# An antibody Fv against a bacterial lactoylglutathione lyase family enzyme

The binder covered a helix, the adjoining strand and loops, and the edge of a neighbouring helix on a bacterial enzyme of the catechol 2,3-dioxygenase-like lactoylglutathione lyase family. All structures and outcomes here are a model's predictions, plausible but never measured.

Target: MLDHVSITVDDLDAAVRFYDAVLGELGHERVSSTGSAAGYGPRNSPDDDTHCYLSIVLGSPAPDDRHWAFRAGARADVVRFHALAMVNGGSDDGGVDERPEYHPGYFSAFVRDPSGNRLEAVHHRLCSG

Starting Fv: VH: EVQLVESGGGLVQPGRSLRLSCTTSGFTLKSFPISWFRQAPGKGLEWVGFIDIKAAGGTAEYAAFVKGRFTISRDDSRSIAYLQMTSLKPEDTAVYYCSRQVGLYGFLDYWGQGTLVTVSS VL: DILMTQTPLSLSVTPGQPASISCKSSQSLLDDDGYTLLYWYLQKPGQSPQLLIYEVSNRVSGVPERFSGSGSGTDFTLKIRRVEAEDVGVYYCMQAVQTPFTFGQGTKVEIK

A model of the two together, with the target as the first chain:
């Protein structure tokens, strides 16, 4: 569905600290860095177009209630995503909870990055069924 | 801004009970485990116990020295956690802190100012 | 219970000089997911504790670069490259690999 996503931040060093921690927890490495941008996850190429990657770009952010959601492999990864956000310059924005209004067992956390962009980590499988 | 404020401390006779409150603001309490710690005057920190989030089962765990005497509970709708202490002993005299815990990992990123409990005749 | 042993228990340091605090655990602090759950806290005089270092070596946002943590297994170290007056207080290591969470005895750092 998506080829890539670009998230605008107003402090690249703070953002790299934050995204290295929270995306690293979810298994996504920083693969590029310049004076104005950082990239996470494998990029597409003429020989391999199967990836969805993330760019963090220095600019003028305009955060609102829209968000990007990242898949977590386990409920523990959702909890750690939230924890690492709290200690690496982010903030809580709805926290860790089950959200059955989406479906039974929807387990997610909402945070904001240092520039106020809203993020979610989500795990879909039932935990105690 | 994230805040935790302990209240309910004071002077109490041995054998009596006391309930401490941890009033939280600036975050959604139901998303965070809460740990309780204590520090006797001039001494180091001791973990008392914690209560997990409801989404993870809402269970509490306690240090051996207080198990059976202390109960930790939470009221997420009111943003308050509690430490119910019974059968208090002079060795329970300490400043009691509540702390926001992120998951079951040792991220205790915000602590209250503490409330003094003095157990003596 | 995991025993945490800090040395020294007290340091008197000339401003601008380095300080080093050792923390040894009675068993490995490596959890099942590959994280080493060792944390450093500072309690400044008259204040509640604050988290400085999580998982051995990671500084919490806002903690000065003069603080660094290292170690593995059962042996850990907190270093302050150039001690400043605001660094005075009691430093605690803590393990969170299993309950009960346990602290070292604390290391009081003073300016001489």
């Amino acid at each position: 569905m998506l080829d890539h996503v670009s998230i605008t931040v107003d402090d690249l060093d703070a953002a790299v600290r934050f995204y290295d921690a929270v995306l690293g927890e979810l298994g996504h490495e920083r693969v590029s860095s310049t004076g104005s941008a950082a990239g996470y996850g494998p990029r597409n190429s003429p020989d391999d177009d199967t990836h969805c990657y993330l760019s963090i770009v220095l600019g003028s952010p305009a955060p609102d209630d829209r968000h990007w959601a990242f898949r977590a492999g386990a409920r523990a990864d959702v909890v750690r995503f939230h924890a690492l956000a709290m200690v690496n310059g982010g903030s809580d924005d709805g926290g860790v909870d089950e959200r059955p209004e989406y479906h039974p067992g929807y387990f997610s956390a909402f945070v904001r990055d240092p520039s106020g962009n809203r993020l979610e980590a989500v795990h879909h499988r039932l935990c105690s069924g | 801004e994230v805040q935790l404020v302990e209240s309910g401390g004071g002077l109490v006779q041995p054998g009596r009970s006391l309930r401490l409150s941890c009033t939280t603001s600036g975050f959604t309490l139901k998303s965070f485990p809460i740990s309780w710690f204590r520090q006797a005057p001039g001494k180091g920190l001791e973990w008392v116990g914690f209560i997990d989030i409801k989404a993870a089962g809402g269970t509490a765990e306690y240090a051996a020295f207080v198990k059976g005497r202390f109960t930790i509970s939470r009221d997420d709708s009111r943003s308050i956690a509690y430490l119910q202490m019974t059968s208090l002993k002079p060795e329970d005299t300490a400043v009691y802190y509540c702390s926001r815990q992120v998951g079951l990992y040792g991220f205790l990123d915000y602590w209250g100012q503490g409330t003094l409990v003095t157990v003596s005749s | 219970d995991i025993l945490m042993t800090q040395t020294p228990l007290s340091l008197s340091v000339t401003p601008g000089q380095p300080a080093s605090i050792s923390c040894k655990s009675s068993q490995s602090l490596l959890d099942d997911d590959g994280y080493t759950l060792l944390y450093w806290y500072l309690q400044k005089p008259g204040q509640s504790p604050q988290l400085l270092i999580y998982e051995v070596s990671n500084r919490v946002s806002g903690v000065p670069e003069r603080f660094s943590g290292s170690g593995s297994g059962t042996d850990f170290t907190l270093k302050i490259r150039r001690v400043e007056a605001e660094d005075v207080g009691v430093y605690y290591c803590m393990q969170a690999v299993q309950t009960p969470f346990t602290f070292g005895q604390g290391t009081k750092v003073e300016i001489k």

Binder residues are labelled HC (heavy chain) or LC (light chain), and unlabelled residues are the target's. Numbering is sequential along each chain and follows no antibody scheme. Each trial was compared with the parent, the best design up to that point.

## CDR-H3 and the central helix

The first trial combined HC R100W with LC R59W. HC R100, in CDR-H3, had grazed M86, while LC R59, in CDR-L2, had hydrogen-bonded to R17 through its backbone. Of the two designs, the parent was by far the better predicted binder. The variant could not be placed reliably, perhaps because a rigid indole did not fit where a flexible arginine had.

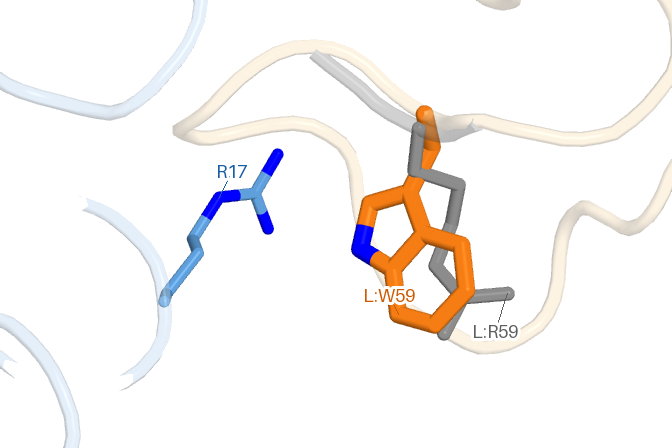
LC R59W near R17, with the old side chain gray, the new one orange and target residues blue. Dashes in these pictures mark polar contacts in a single prediction; the text goes by what most predictions agree on, which may be fewer bonds.

Next came HC G103P/F107S. HC G103 had brushed V79, and HC F107 had rested against A83, L84 and V87. Here is what the pair did in the model: it lowered affinity sharply. No dependable pose emerged. Proline may have strained the loop, or serine may have been too polar for that hydrophobic patch.

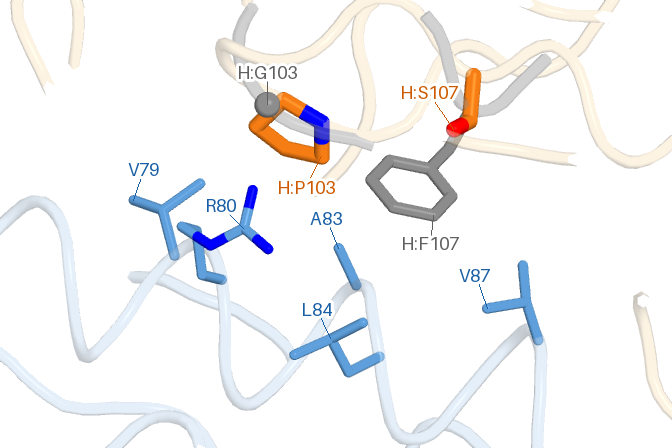
HC G103P/F107S beside V79, R80, A83, L84 and V87.

HC R100F/G103N replaced the residues that lightly touched M86 and V79. Predicted binding seemed far weaker than the parent's, and the pose was uncertain. With such slight contacts, these positions may have mattered mainly for shaping CDR-H3.

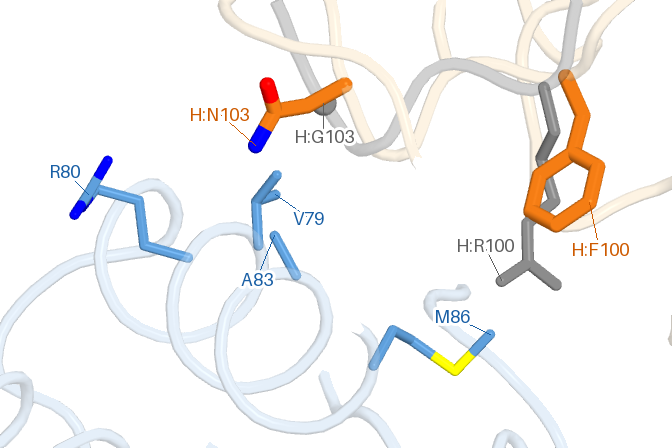
HC R100F/G103N beside V79, R80, A83 and M86.

## CDR-H1 and CDR-L2 at the rims

In HC K30R/D109N, the CDR-H1 lysine had formed a salt bridge with D97, and the CDR-H3 aspartate had skimmed M86 and V87. As a result of these replacements, computed affinity roughly held. The arginine kept the bridge, as its positive charge would suggest, and the asparagine still grazed M86. The parent was retained.

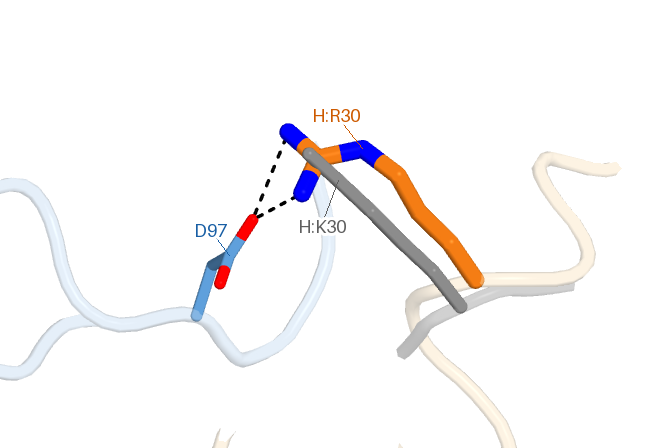
HC K30R next to D97.

HC K30F/R100E changed that same bridging lysine along with the arginine near M86. The parent was much the stronger predicted binder, and the variant found no convincing placement. Phenylalanine cannot form a salt bridge, and glutamate reversed a charge in CDR-H3. Every variant replacing HC R100 had fared badly, though always with a second replacement.

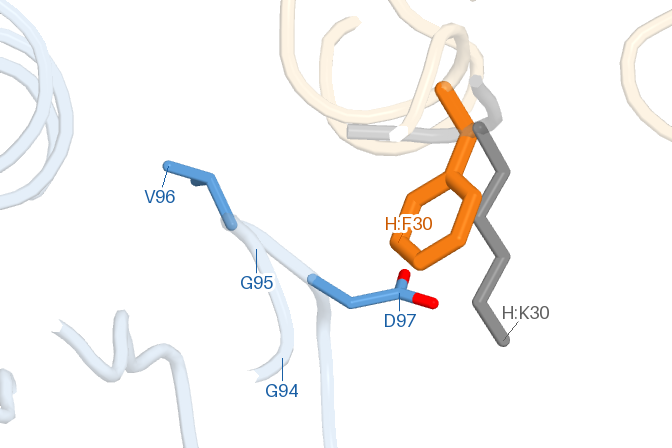
HC K30F beside G94, G95, V96 and D97.

HC S31Y and LC S61Y were tried together. HC S31 had hydrogen-bonded to the G94 backbone and touched G95. LC S61 had met N88 and shared a backbone hydrogen bond with V87. The pair raised modelled affinity, and the variant became the parent.

HC Y31 lay against G94 and G95 without the hydrogen bond. LC Y61 kept its bond to V87 and spread over R17, N88 and G89. Glycines leave the backbone exposed to flat rings, so either tyrosine may have buried enough surface to outweigh the accompanying loss of the HC K30 salt bridge.

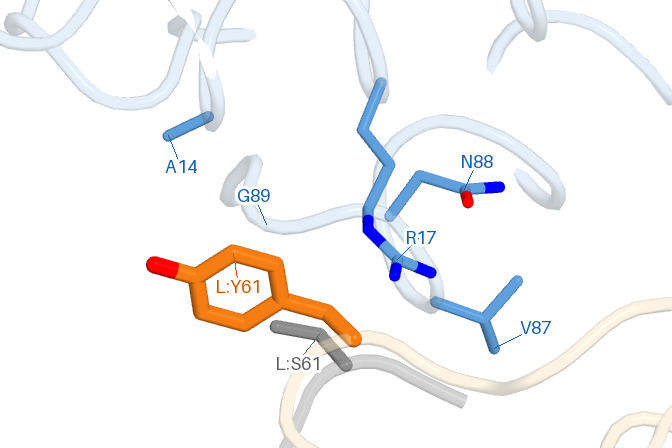
LC S61Y among A14, R17, V87, N88 and G89.

The following trial paired HC F32Y with LC R59G. The phenylalanine had leaned on H82 and D92, and the arginine's backbone had bonded to R17. Binding appeared weaker than the parent's in the prediction. Both new residues preserved those contacts and the HC K30 bridge returned, but LC V60 lost its packing against V87. Glycine may have loosened CDR-L2, although the added hydroxyl could also have been costly.

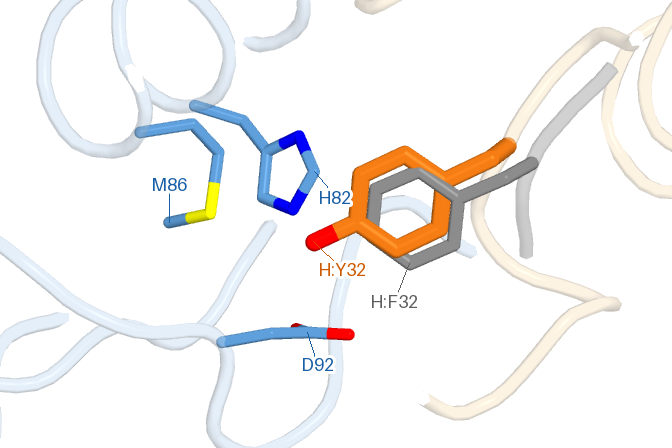
HC F32Y beside H82, M86 and D92.

HC F107Q with LC Y61K exchanged two rings, one covering A83, L84 and V87, the other R17, N88 and G89. Expected affinity fell steeply, and no trustworthy pose remained. Glutamine probably suited the hydrophobic patch poorly, and lysine may have been repelled by R17.

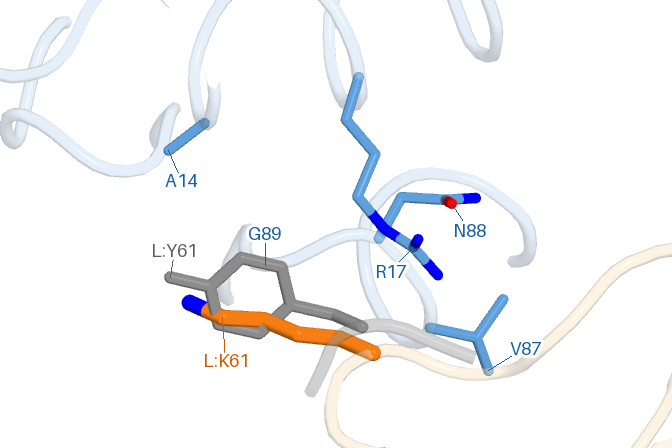
LC Y61K near R17, V87, N88 and G89.

LC Y35A/Y61S replaced the same CDR-L2 tyrosine and one in CDR-L1, which had hydrogen-bonded to E25 and R80 and lain against the latter. Of the two designs, the model strongly preferred the parent and could not settle the variant's position. Serine at LC 61 had supported a pose in the starting design, so suspicion fell mainly on losing LC Y35.

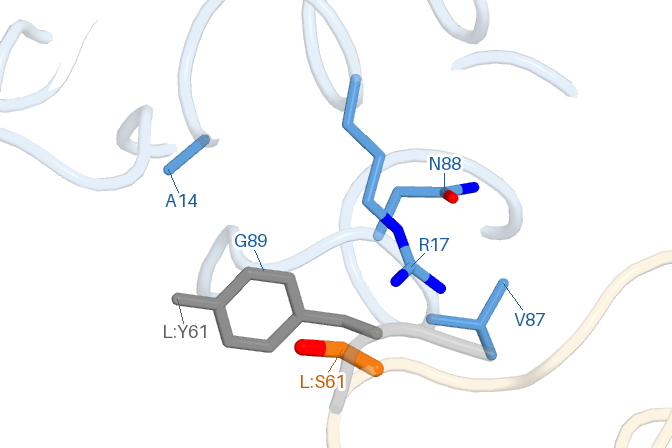
LC Y61S near R17, V87, N88 and G89.

HC Y31F was then joined with LC Y54N. HC Y31 had covered G94 and G95, while the framework residue LC Y54 had contacted L84 and V87 and hydrogen-bonded to N88. Together they greatly lowered predicted affinity, leaving the pose unresolved. Phenylalanine lacks only a hydroxyl, so the larger change to asparagine was the likelier cause.

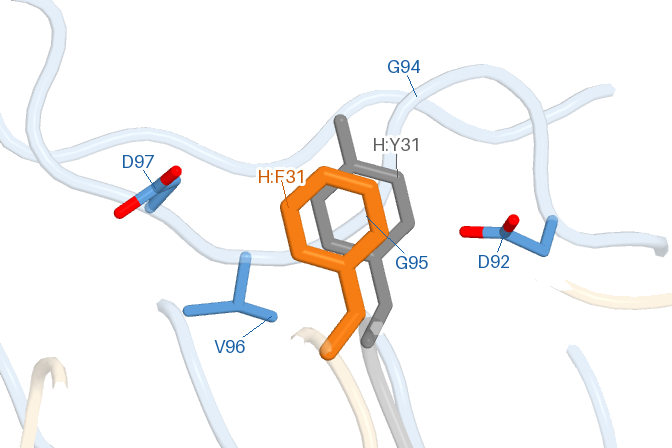
HC Y31F beside D92, G94, G95, V96 and D97.

## CDR-H2 and the target's acidic loop

HC P33V/A55L altered a proline with no steady target contact and a CDR-H2 alanine that just reached D97. Modelled binding looked stronger than the parent's, and both replacements were carried forward. HC V33 stayed clear of the target, but HC L55 extended along V96, D97 and E98, and the HC K30 bridge re-formed. Leucine probably buried more of this loop, though removing proline may also have let CDR-H1 adjust.

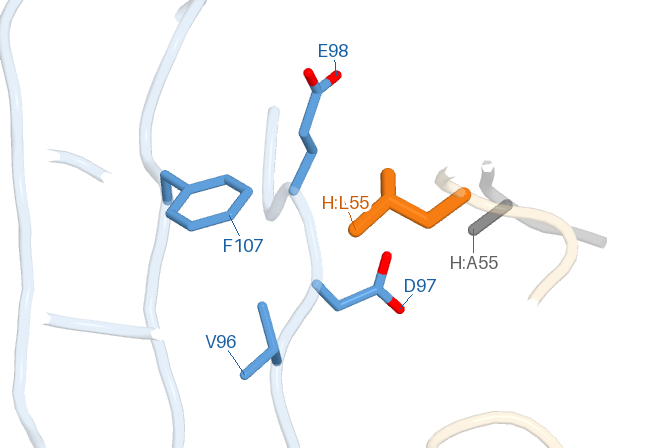
HC A55L beside the target's V96, D97, E98 and F107.

## The helix face and its flanks

HC F107I came with LC D31N. The phenylalanine had covered A83, L84 and V87, whereas the CDR-L1 aspartate had no steady contact. With these replacements, computed affinity increased, making this the new parent.

HC I107 only brushed R80 and V87, and LC N31 remained out of contact. HC L104 now pressed against V79, while HC V102 left H82 and LC Y35 lost its hydrogen bond to R80. The contacts did not clearly explain the gain. Unlike serine or glutamine, isoleucine kept the site hydrophobic and may have let CDR-H3 resettle. Removing a negative charge could also have helped.

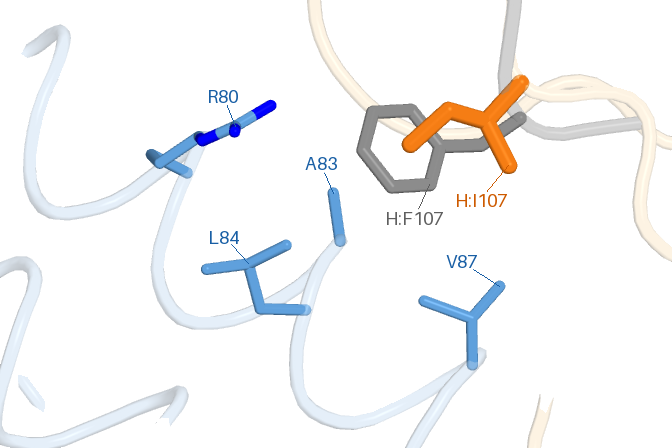
HC F107I beside R80, A83, L84 and V87.

LC Y54N returned, now with HC D109P. The tyrosine had engaged L84, V87 and N88, and the aspartate had grazed M86 and V87. The parent was the far better predicted binder. The pose shifted: LC N54 scarcely reached L84 and V87, HC P109 made no steady contact, and HC L104 left V79. A second large drop with LC Y54N suggested that the ring mattered, though proline may have distorted CDR-H3.

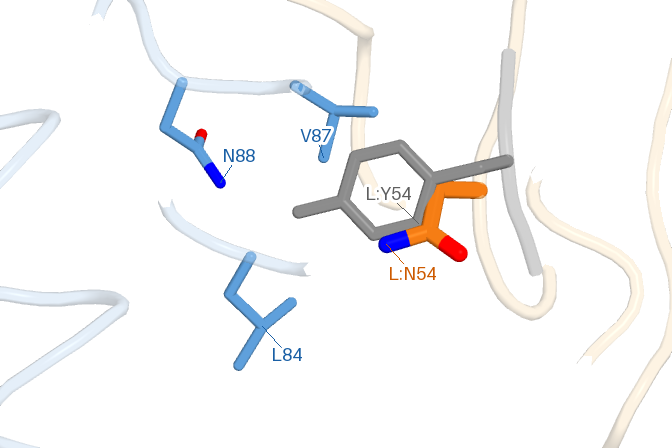
LC Y54N near L84, V87 and N88.

HC Y105R with LC E55L changed two neighbours of R80, a tyrosine that brushed it and a glutamate that formed a salt bridge with it. The pair cut predicted affinity heavily. Neither new residue held a target contact. Hydrogen bonds returned from HC Y31 to G94 and from LC Y35 to R80, but apparently could not offset removing a negative charge and adding a positive one near R80.

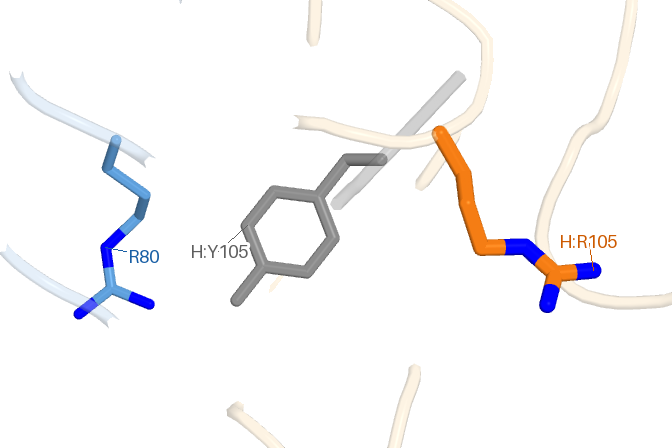
HC Y105R next to R80.

HC K30S with LC V60E replaced the lysine bridging to D97 and a valine lightly touching R17 and V87. Computed binding was far below the parent's. The serine lost contact, while the glutamate met V87 and made a backbone hydrogen bond with R17. The missing bridge may have contributed, but an earlier parent had done without it, so a charge against hydrophobic V87 was also suspect.

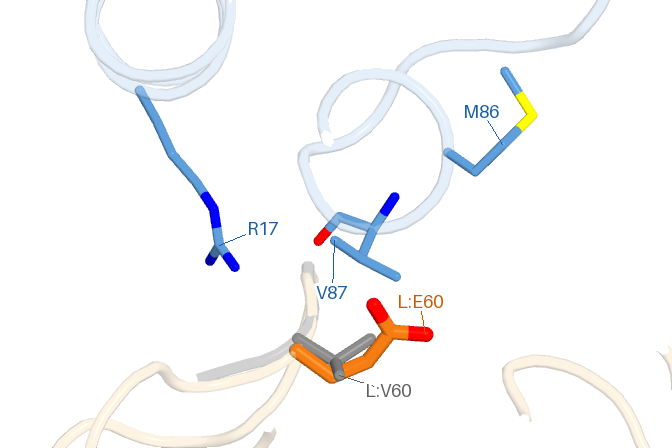
LC V60E near R17, M86 and V87.

In HC F32I/D109P, the phenylalanine had nestled against H82, M86 and D92, and the aspartate had skimmed M86 and V87. Expected affinity decreased greatly, with no credible pose. Branched isoleucine may have filled the ring's space poorly, or proline may again have disturbed CDR-H3.

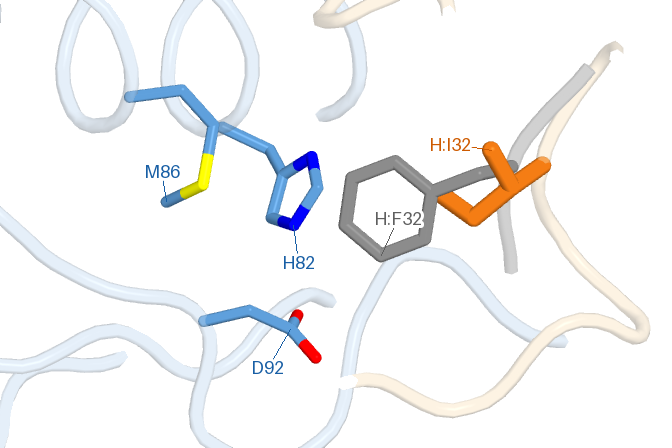
HC F32I, overlaid on the parent's pose, beside H82, M86 and D92.

## What the target wants from a binder

The best design carried HC S31Y/P33V/A55L/F107I and LC D31N/S61Y. It was predicted to bind far better than the start, with a confidently modelled interface.

Final Fv: VH: EVQLVESGGGLVQPGRSLRLSCTTSGFTLKYFVISWFRQAPGKGLEWVGFIDIKLAGGTAEYAAFVKGRFTISRDDSRSIAYLQMTSLKPEDTAVYYCSRQVGLYGILDYWGQGTLVTVSS VL: DILMTQTPLSLSVTPGQPASISCKSSQSLLNDDGYTLLYWYLQKPGQSPQLLIYEVSNRVYGVPERFSGSGSGTDFTLKIRRVEAEDVGVYYCMQAVQTPFTFGQGTKVEIK

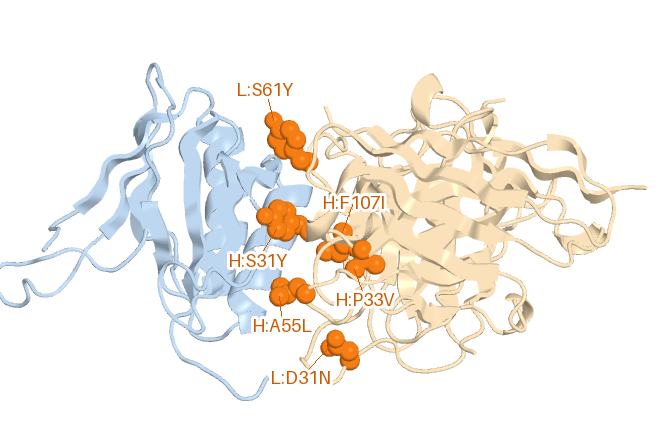
The final complex, with the target pale blue, the binder pale orange and side chains changed from the start as orange spheres.

The predictions favored hydrophobic cover for the central helix: HC F32 at H82 and M86, HC V102 at A83 and M86, HC L104 at V79, and LC Y54 at L84 and V87. At the rims they favored large side chains, with tyrosines at HC 31 and LC 61 over glycine-containing stretches and leucine at HC 55 along V96 to E98. Polar target residues were matched by lysine or arginine at HC 30 for D97, glutamate at LC 55 for R80, and tyrosine at LC 35 for E25.

Because replacements always came in pairs, individual effects remain inferences. The predictions argued against polar residues at HC 107, shrinking the contacting aromatic rings, adding positive charge near R80 or R17, placing a charge against V87, and introducing proline into CDR-H3. They also favored keeping HC R100 and HC G103, however little those residues touched the target.